Interviewer: The target is a DUF2249 domain-containing protein from unclassified Gammaproteobacteria: MRAKEITLDACDLEPPEPYELATAALKNLQPGEYVRLLIPRQPRILYPWLAEHSFMATTRRINDELFEIFIWAGHDTDTGSEINHMLK

The starting antibody Fv is: VH: DVQLQESGPGLVKPSQSLSLTCSVTGYSITSNYTWSWIRQFPGNKLEWMGYISYRGRIYFNPSLKSRFSITRDTSKNQFFLKLNSVTTEDTATYYCTRFDLEDDLPVFWGQGTSVTVSS VL: DIQLTQTTSSLSASLGDRVTISCRASQDTGKFLNWYQQKPDGTVKLLIYYSKYLDSGVPSRFTASGSGRDYSLAISNLEQEDIATYFCQQGRRSVRTFGGGTKLEIK

Here is the predicted structure of the unmutated complex.
Amino acid sequence: MRAKEITLDACDLEPPEPYELATAALKNLQPGEYVRLLIPRQPRILYPWLAEHSFMATTRRINDELFEIFIWAGHDTDTGSEINHMLK
Amino acid sequence: DVQLQESGPGLVKPSQSLSLTCSVTGYSITSNYTWSWIRQFPGNKLEWMGYISYRGRIYFNPSLKSRFSITRDTSKNQFFLKLNSVTTEDTATYYCTRFDLEDDLPVFWGQGTSVTVSS
Amino acid sequence: DIQLTQTTSSLSASLGDRVTISCRASQDTGKFLNWYQQKPDGTVKLLIYYSKYLDSGVPSRFTASGSGRDYSLAISNLEQEDIATYFCQQGRRSVRTFGGGTKLEIK
Repeated sequence: MRAKEITLDACDLEPPEPYELATAALKNLQPGEYVRLLIPRQPRILYPWLAEHSFMATTRRINDELFEIFIWAGHDTDTGSEINHMLK
Repeated sequence: DVQLQESGPGLVKPSQSLSLTCSVTGYSITSNYTWSWIRQFPGNKLEWMGYISYRGRIYFNPSLKSRFSITRDTSKNQFFLKLNSVTTEDTATYYCTRFDLEDDLPVFWGQGTSVTVSS
Repeated sequence: DIQLTQTTSSLSASLGDRVTISCRASQDTGKFLNWYQQKPDGTVKLLIYYSKYLDSGVPSRFTASGSGRDYSLAISNLEQEDIATYFCQQGRRSVRTFGGGTKLEIK
């Protein structure tokens, strides 16, 4: 995996902190970087925000109370391919 | 099939404490979400008071200046409001609600319980 | 804290009309602006979240838009069931705040 992971653990955070943490990290995202966000449920507001700001995301359910959301810049197709391969 | 129901006294004297119960059915208050109190004053103004999360974390509206507390009894699937040193300005309809954790949306509301603070 | 102002406290309209309700925030809400309907019996229902998305089961005659500090809710083809008070609410900051409400009456 050549892409660099930025891990954001929001499982112990209270609203709106998970959203603010994720969006702040994504605004500073560099080529070859991606965010791995850990949260207890899939967010309704973050996904529309990602689409509006040209981010791509893939969500993996770990269990009923834990999700991983992998987020990368839509134009960074190499990073996206590495993430999709890793999740196979 | 998630339901929230407020209960408690409808009349409280000034300087006393207000105590209300939210009884939740159809979902465990420890499974997810935040569990909030919102009040509506005469004249329709709404004020968010604070929440207790599914993990037991508590956030308060600073305007309540430590007069407000939230607790819970997970075995009964209930959470509670206590507001100390009430005045006539605390006269309101009190709602319990469930907020979506990441979206901060009051998705489920109780029916509301009217509380009058009067001598 | 972010204050929300609904300058129109009361509206009167006819069945079938289109009405628009405005909400102005004291600061940019980042589109974390939601709309609620409170029926005369006091029951409250989410209508719109994140400035424009309809909650499940909300009729498509409800629409909303806005960004920054200025937001609006529009109701087309008014029906009797739309008699209610409408509130905006912001969730951008830890302290959640509501607009003062706009009461809609059908004449």

Where is the site?

Designer: It spans the loop from Cys11 to Pro16, the stretch from Ile39 to Arg44, and helical residues including Tyr19, Ile45 and Glu52. Target residues go unprefixed, while H: and L: mark the binder's chains, each numbered sequentially. Every structure and binding change here is computed, with no measurement to confirm it.

Interviewer: The start, our first reference, has no reliable pose to give contacts. Do H:Tyr51Leu, H:Arg55Leu and H:Tyr59Leu in CDR-H2 send binding up, down or flat?

Designer: Down, by prediction. The pose stays uncertain, so contacts cannot say why.

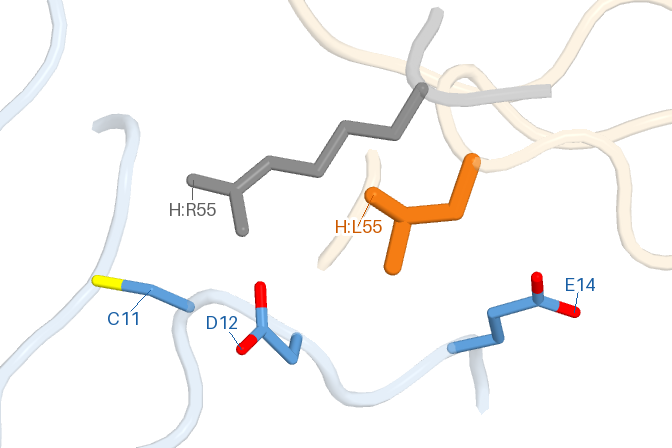
H:Arg55Leu near Cys11, Asp12 and Glu14, with old side chains gray, new ones orange and target residues blue. Throughout, dashed lines are the polar contacts of just the one model drawn; a bond that most other predictions lack is treated as absent in the text.

Interviewer: Is the start better or worse with H:Leu101Thr and H:Glu102Ile in CDR-H3?

Designer: Better, as modelled, and this becomes the reference. A pose emerges, with H:Ile102 against Pro18, Ile39, Pro40 and Pro43, and H:Thr101 only grazing the target. That greasy patch plausibly prefers isoleucine to a charge, though neither mutation is isolated.

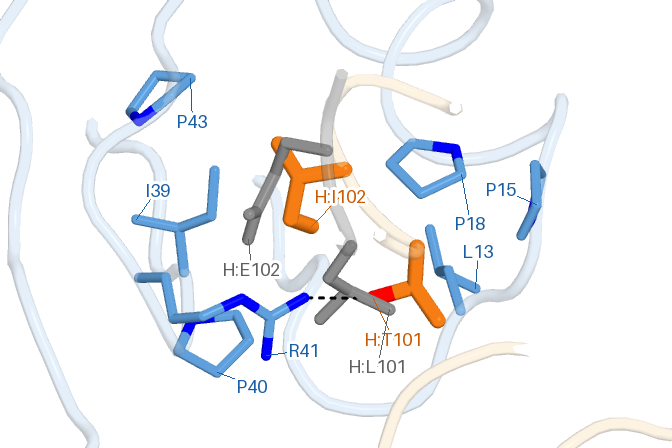
H:Glu102Ile and H:Leu101Thr near Pro18, Ile39, Pro40 and Pro43.

Interviewer: H:Asp103 hydrogen-bonds to the backbone of Arg44 and Ile45; L:Lys52 brushes Glu52. Do H:Asp103Ser and L:Lys52Asn gain or lose affinity?

Designer: A large loss is predicted. The pose becomes unreliable, perhaps because serine is too short and uncharged to hold that backbone.

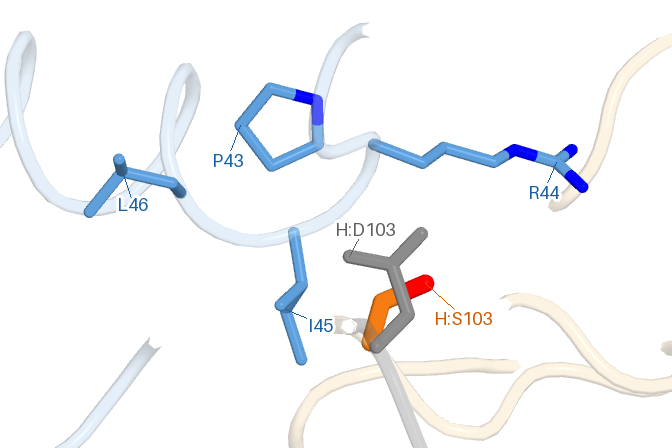
H:Asp103Ser beside Pro43, Arg44 and Ile45.

Interviewer: H:Asn32 grazes Pro40 and Arg41, H:Arg55 lies against Asp12, and L:Tyr53 against Pro48. Which way do H:Asn32Thr, H:Arg55Lys and L:Tyr53Gln move binding?

Designer: Up, in the prediction, so all three are kept. H:Thr32 hydrogen-bonds to Arg41 and H:Lys55 to Asp12's backbone, while L:Gln53 still meets Pro48. The new bonds may outweigh L:Tyr49 losing contact with Ile45.

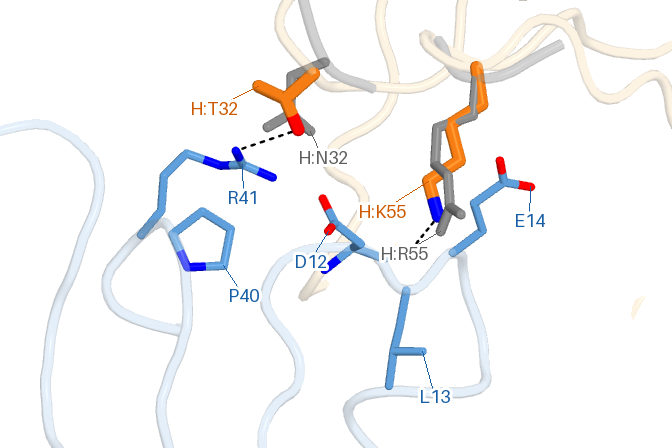
H:Arg55Lys and H:Asn32Thr near Asp12 and Arg41.

Interviewer: H:Tyr33 rests on Arg41, and H:Lys55 bonds to Asp12. L:Tyr50 covers Ile45, Pro48 and Trp49 and hydrogen-bonds to Glu52. Would you order H:Tyr33Trp, H:Lys55Tyr and L:Tyr50Gly over the reference?

Designer: No, predicted binding is far worse. No dependable pose remains; stripping the ring from that helical surface is one likely cause.

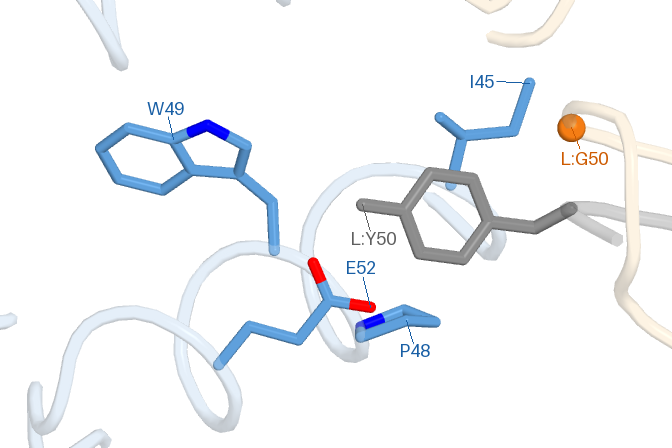
L:Tyr50Gly facing Ile45, Pro48, Trp49 and Glu52.

Interviewer: Assess H:Tyr33Phe, H:Ser53Ala and L:Tyr49His. The originals respectively touch Arg41, hydrogen-bond to Glu14 and, from the framework, touch Arg44.

Designer: Affinity is expected to fall sharply. The pose is again uncertain. All three remove a hydroxyl, but I cannot assign blame.

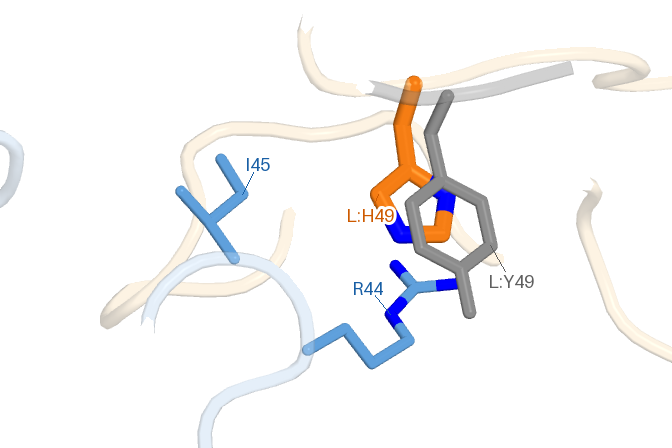
L:Tyr49His near Arg44 and Ile45.

Interviewer: Besides H:Ser53's bond to Glu14, H:Asp104 sits on Pro15, and L:Arg93 has no lasting contact. Up, down or flat for H:Ser53Asn, H:Asp104Asn and L:Arg93Ser?

Designer: Computed binding goes up, making this the reference. The asparagines keep those contacts, and L:Ser93 brushes Pro16. H:Arg57 switches its salt bridge from Glu14 to Asp12, while H:Asp100 and H:Thr101 lose bonds to Arg41. Shedding a negative charge beside an acidic loop may help.

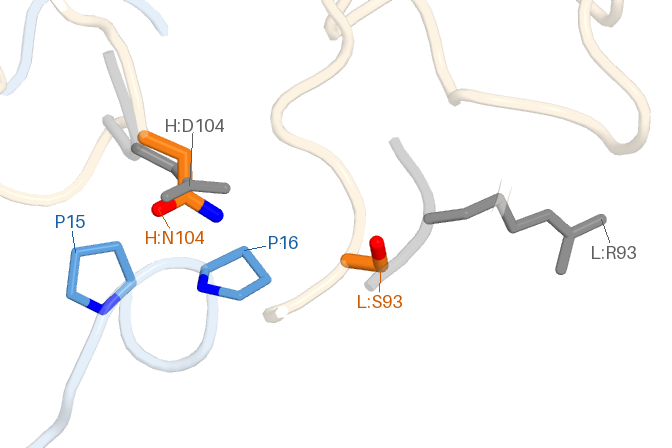
H:Asp104Asn and L:Arg93Ser near Pro15 and Pro16.

Interviewer: H:Asn53 bonds to Glu14, H:Ile102 fills its greasy patch, and L:Lys52 now has no stable partner. Better or worse with H:Asn53Tyr, H:Ile102Pro and L:Lys52Arg?

Designer: Predicted to be worse. H:Tyr53 bonds to Leu13's backbone instead, H:Pro102 retains the patch, and L:Arg52 finds no partner. H:Tyr51 loses its Glu14 bond, though H:Tyr59 gains one. That reshuffling, or proline constraining CDR-H3, could be responsible.

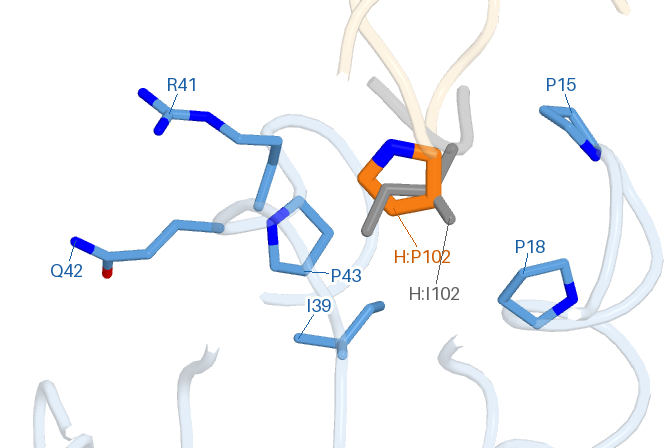
H:Ile102Pro near Pro18, Ile39, Arg41 and Pro43.

Interviewer: L:Gly30 in CDR-L1 hardly reaches Tyr19. Gain or loss for L:Gly30Glu?

Designer: A predicted gain, and it carries forward. Glutamate hydrogen-bonds to Tyr19, and L:Arg92 also settles against that ring. The side chain apparently supplies reach and an acceptor that glycine lacks.

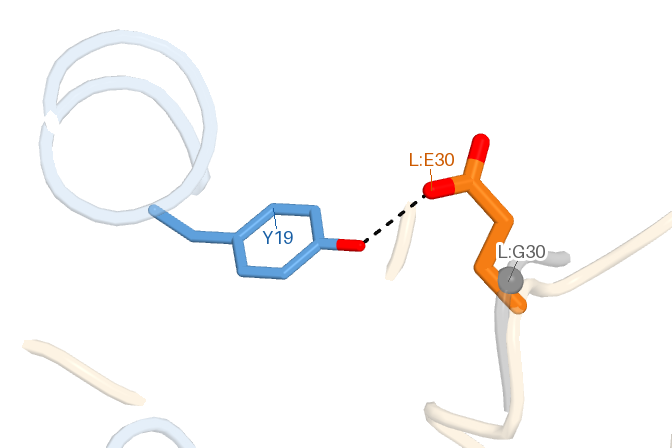
L:Gly30Glu beside Tyr19.

Interviewer: H:Tyr51 bonds to Glu14, H:Ile102 touches Pro18 and Ile39 through Arg41, plus Pro43, and L:Tyr50 covers its helix. Where do H:Tyr51Leu, H:Ile102Leu and L:Tyr50Arg take binding?

Designer: Far down, as modelled. H:Leu51 scarcely meets Glu14, H:Asn53 loses its bond there, and H:Leu102 misses Pro40 and Arg41. L:Arg50 forms a salt bridge with Glu52, which seemingly cannot compensate.

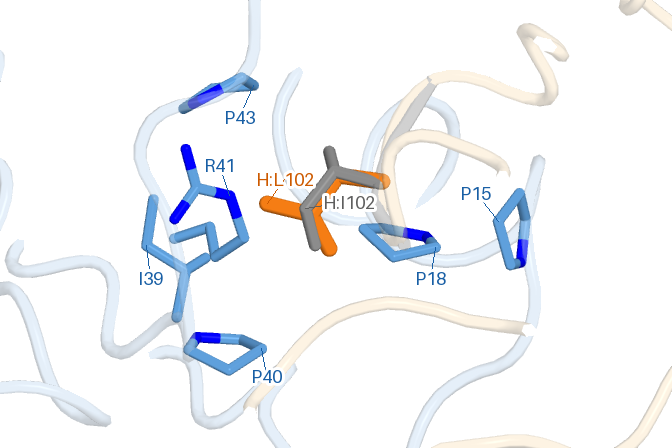
H:Ile102Leu near Pro18, Ile39, Pro40, Arg41 and Pro43.

Interviewer: H:Tyr33 now hydrogen-bonds to Arg41, H:Asp100 pairs with Arg44, and H:Asp103 holds the backbone. Are H:Tyr33Pro, H:Asp100Gly and H:Asp103Glu worth ordering?

Designer: The prediction is much worse binding. H:Glu103 keeps the backbone bonds, but H:Pro33 loses the hydrogen bond and H:Gly100 the salt bridge. Loosening the hold on both arginines probably hurts.

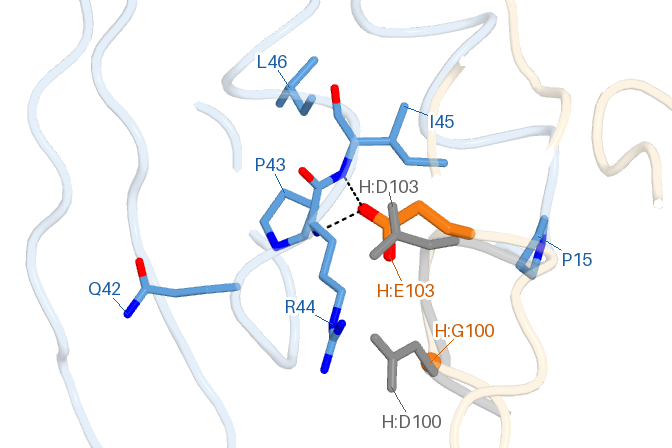
H:Asp103Glu and H:Asp100Gly near Pro43, Arg44 and Ile45.

Interviewer: With H:Asp100 paired to Arg44 and L:Phe32 against Tyr19 and Ile45, how do you assess H:Asp100Tyr and L:Phe32Glu?

Designer: Likely a large affinity loss. H:Tyr100 trades the salt bridge for packing, L:Glu32 leaves Ile45, and L:Glu30 and L:Arg92 lose their hold on Tyr19. A charge may suit that hydrophobic spot poorly.

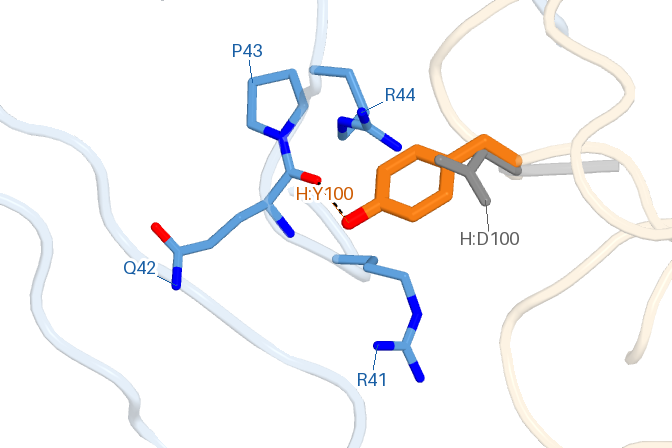
H:Asp100Tyr near Arg41, Pro43 and Arg44.

Interviewer: Up, down or flat for H:Asp103Asn alone, where aspartate bonds to the Arg44 and Ile45 backbone?

Designer: Down, computationally. The contacts persist, so they don't explain it. Perhaps a charged carboxylate accepts backbone hydrogen bonds more strongly than a neutral amide.

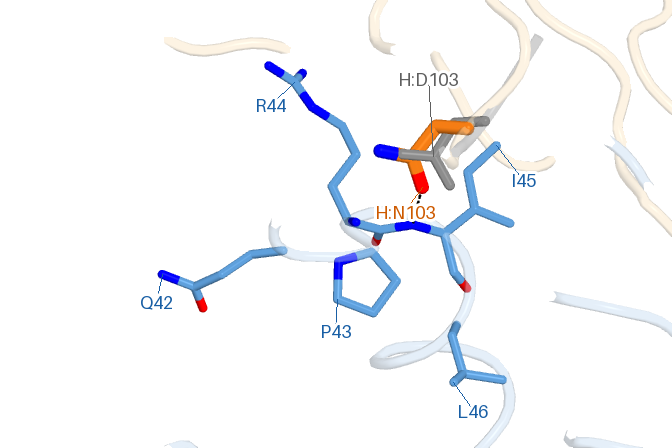
H:Asp103Asn beside Pro43, Arg44 and Ile45.

Interviewer: L:Arg92 in CDR-L3 lies on Tyr19 and forms a salt bridge with Glu20. Is L:Arg92Lys better or worse?

Designer: About the same in prediction, so the reference stands. Lysine gives up both contacts and just brushes Pro16, suggesting that they contribute little.

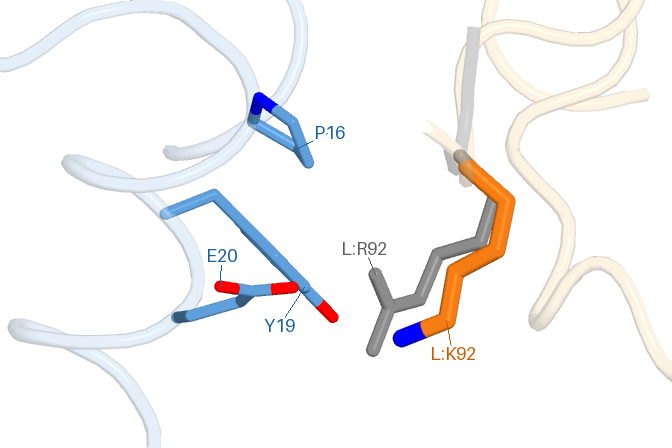
L:Arg92Lys near Pro16, Tyr19 and Glu20.

Interviewer: H:Thr101 grazes Pro15 and Pro40, L:Tyr50 bonds to Glu52, and L:Ser94 grazes Pro15 and Pro16. Gain or loss with H:Thr101Ser, L:Tyr50Phe and L:Ser94Gly?

Designer: A steep predicted loss. L:Phe50 keeps its hydrophobic contacts but loses Glu52, and H:Asp100 swaps Arg44 for Arg41. The other two stay marginal, though they might loosen their loops.

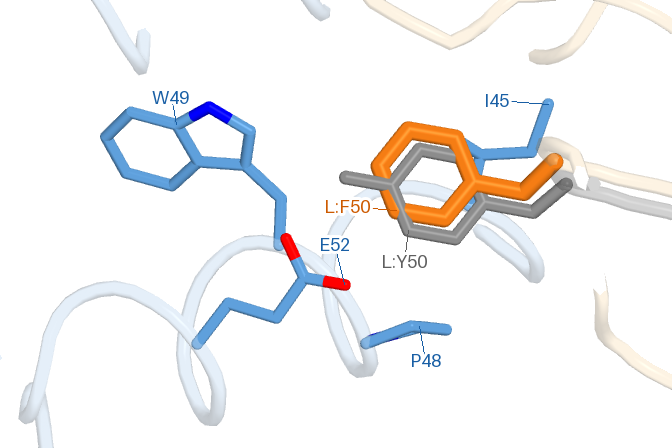
L:Tyr50Phe facing Ile45, Pro48, Trp49 and Glu52.

Interviewer: H:Ser31 brushes Glu65, H:Asp100 pairs with Arg44, and H:Asn104 touches Pro15. Which direction for H:Ser31Pro, H:Asp100Glu and H:Asn104Met?

Designer: Modelled binding goes down. H:Pro31 still brushes Glu65 and H:Met104 adds Pro16, but H:Glu100 only grazes Gln42. The salt bridge may need aspartate's length as well as its charge.

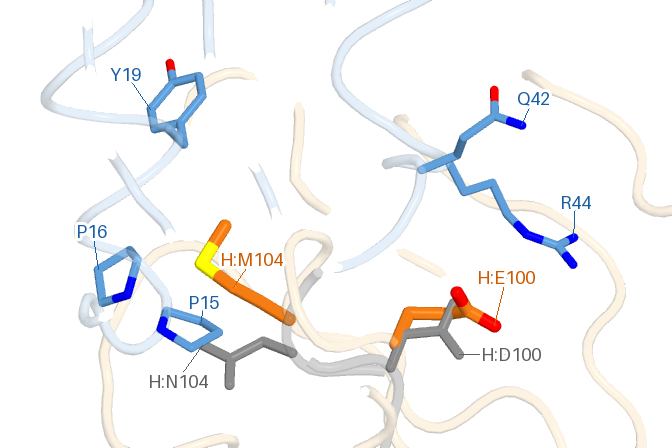
H:Asn104Met and H:Asp100Glu near Pro15, Pro16, Gln42 and Arg44.

Interviewer: H:Tyr51 hydrogen-bonds to Glu14, and L:Tyr50 to Glu52. Better or worse with H:Tyr51Phe and L:Tyr50Phe?

Designer: Worse, by prediction. Both rings stay packed and both bonds vanish, so at least one hydroxyl seems to matter.

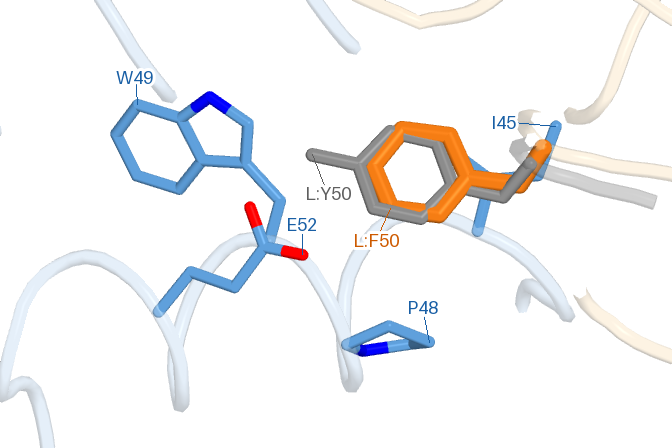
L:Tyr50Phe with Ile45, Pro48, Trp49 and Glu52.

Interviewer: L:Phe32 touches Tyr19 and Ile45. Does L:Phe32Leu gain or lose affinity?

Designer: It is expected to gain, and becomes the reference. Leucine keeps both contacts, L:Glu30 now packs against Tyr19, and L:Arg96 bonds to Pro15's backbone. A smaller hydrophobic side chain may let its neighbours settle closer.

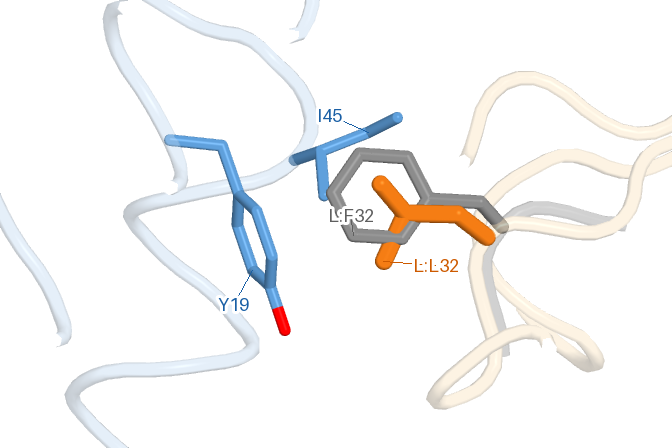
L:Phe32Leu beside Tyr19 and Ile45.

Interviewer: Which design is best overall?

Designer: That mutant, with a confident modelled interface and predicted binding far better than the start's: VH: DVQLQESGPGLVKPSQSLSLTCSVTGYSITSTYTWSWIRQFPGNKLEWMGYINYKGRIYFNPSLKSRFSITRDTSKNQFFLKLNSVTTEDTATYYCTRFDTIDNLPVFWGQGTSVTVSS VL: DIQLTQTTSSLSASLGDRVTISCRASQDTEKLLNWYQQKPDGTVKLLIYYSKQLDSGVPSRFTASGSGRDYSLAISNLEQEDIATYFCQQGRSSVRTFGGGTKLEIK

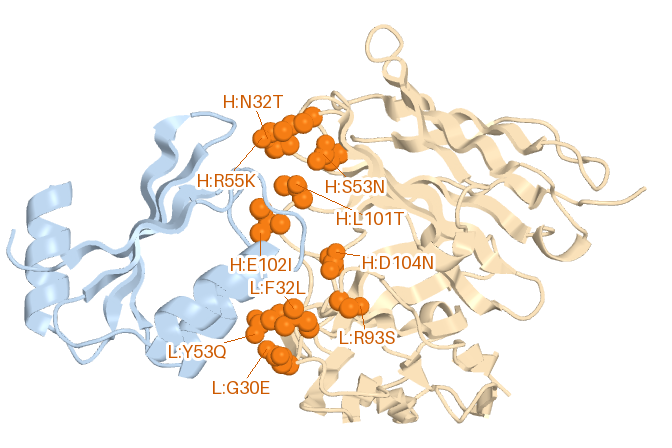
The final complex, target pale blue and binder pale orange, with side chains that differ from the start as orange spheres.

Interviewer: What does this target want from a binder?

Designer: The predictions favor isoleucine at H:102 for the patch around Pro18 and Ile39, aspartate at H:103 for the Arg44 backbone, and leucine at L:32 with glutamate at L:30 around Tyr19. They favor tyrosines at H:51 and L:50, which both pack and bond to Glu14 and Glu52, and hydroxyls at H:32 and H:33 for Arg41. Aspartate at H:100 also looks worth keeping, although its salt bridge is not evident in the final model, while L:92 tolerates lysine.

They disfavor neutralizing H:103. On the weaker evidence of combined mutations, also avoid removing those tyrosine hydroxyls or placing charge at H:102 or L:32.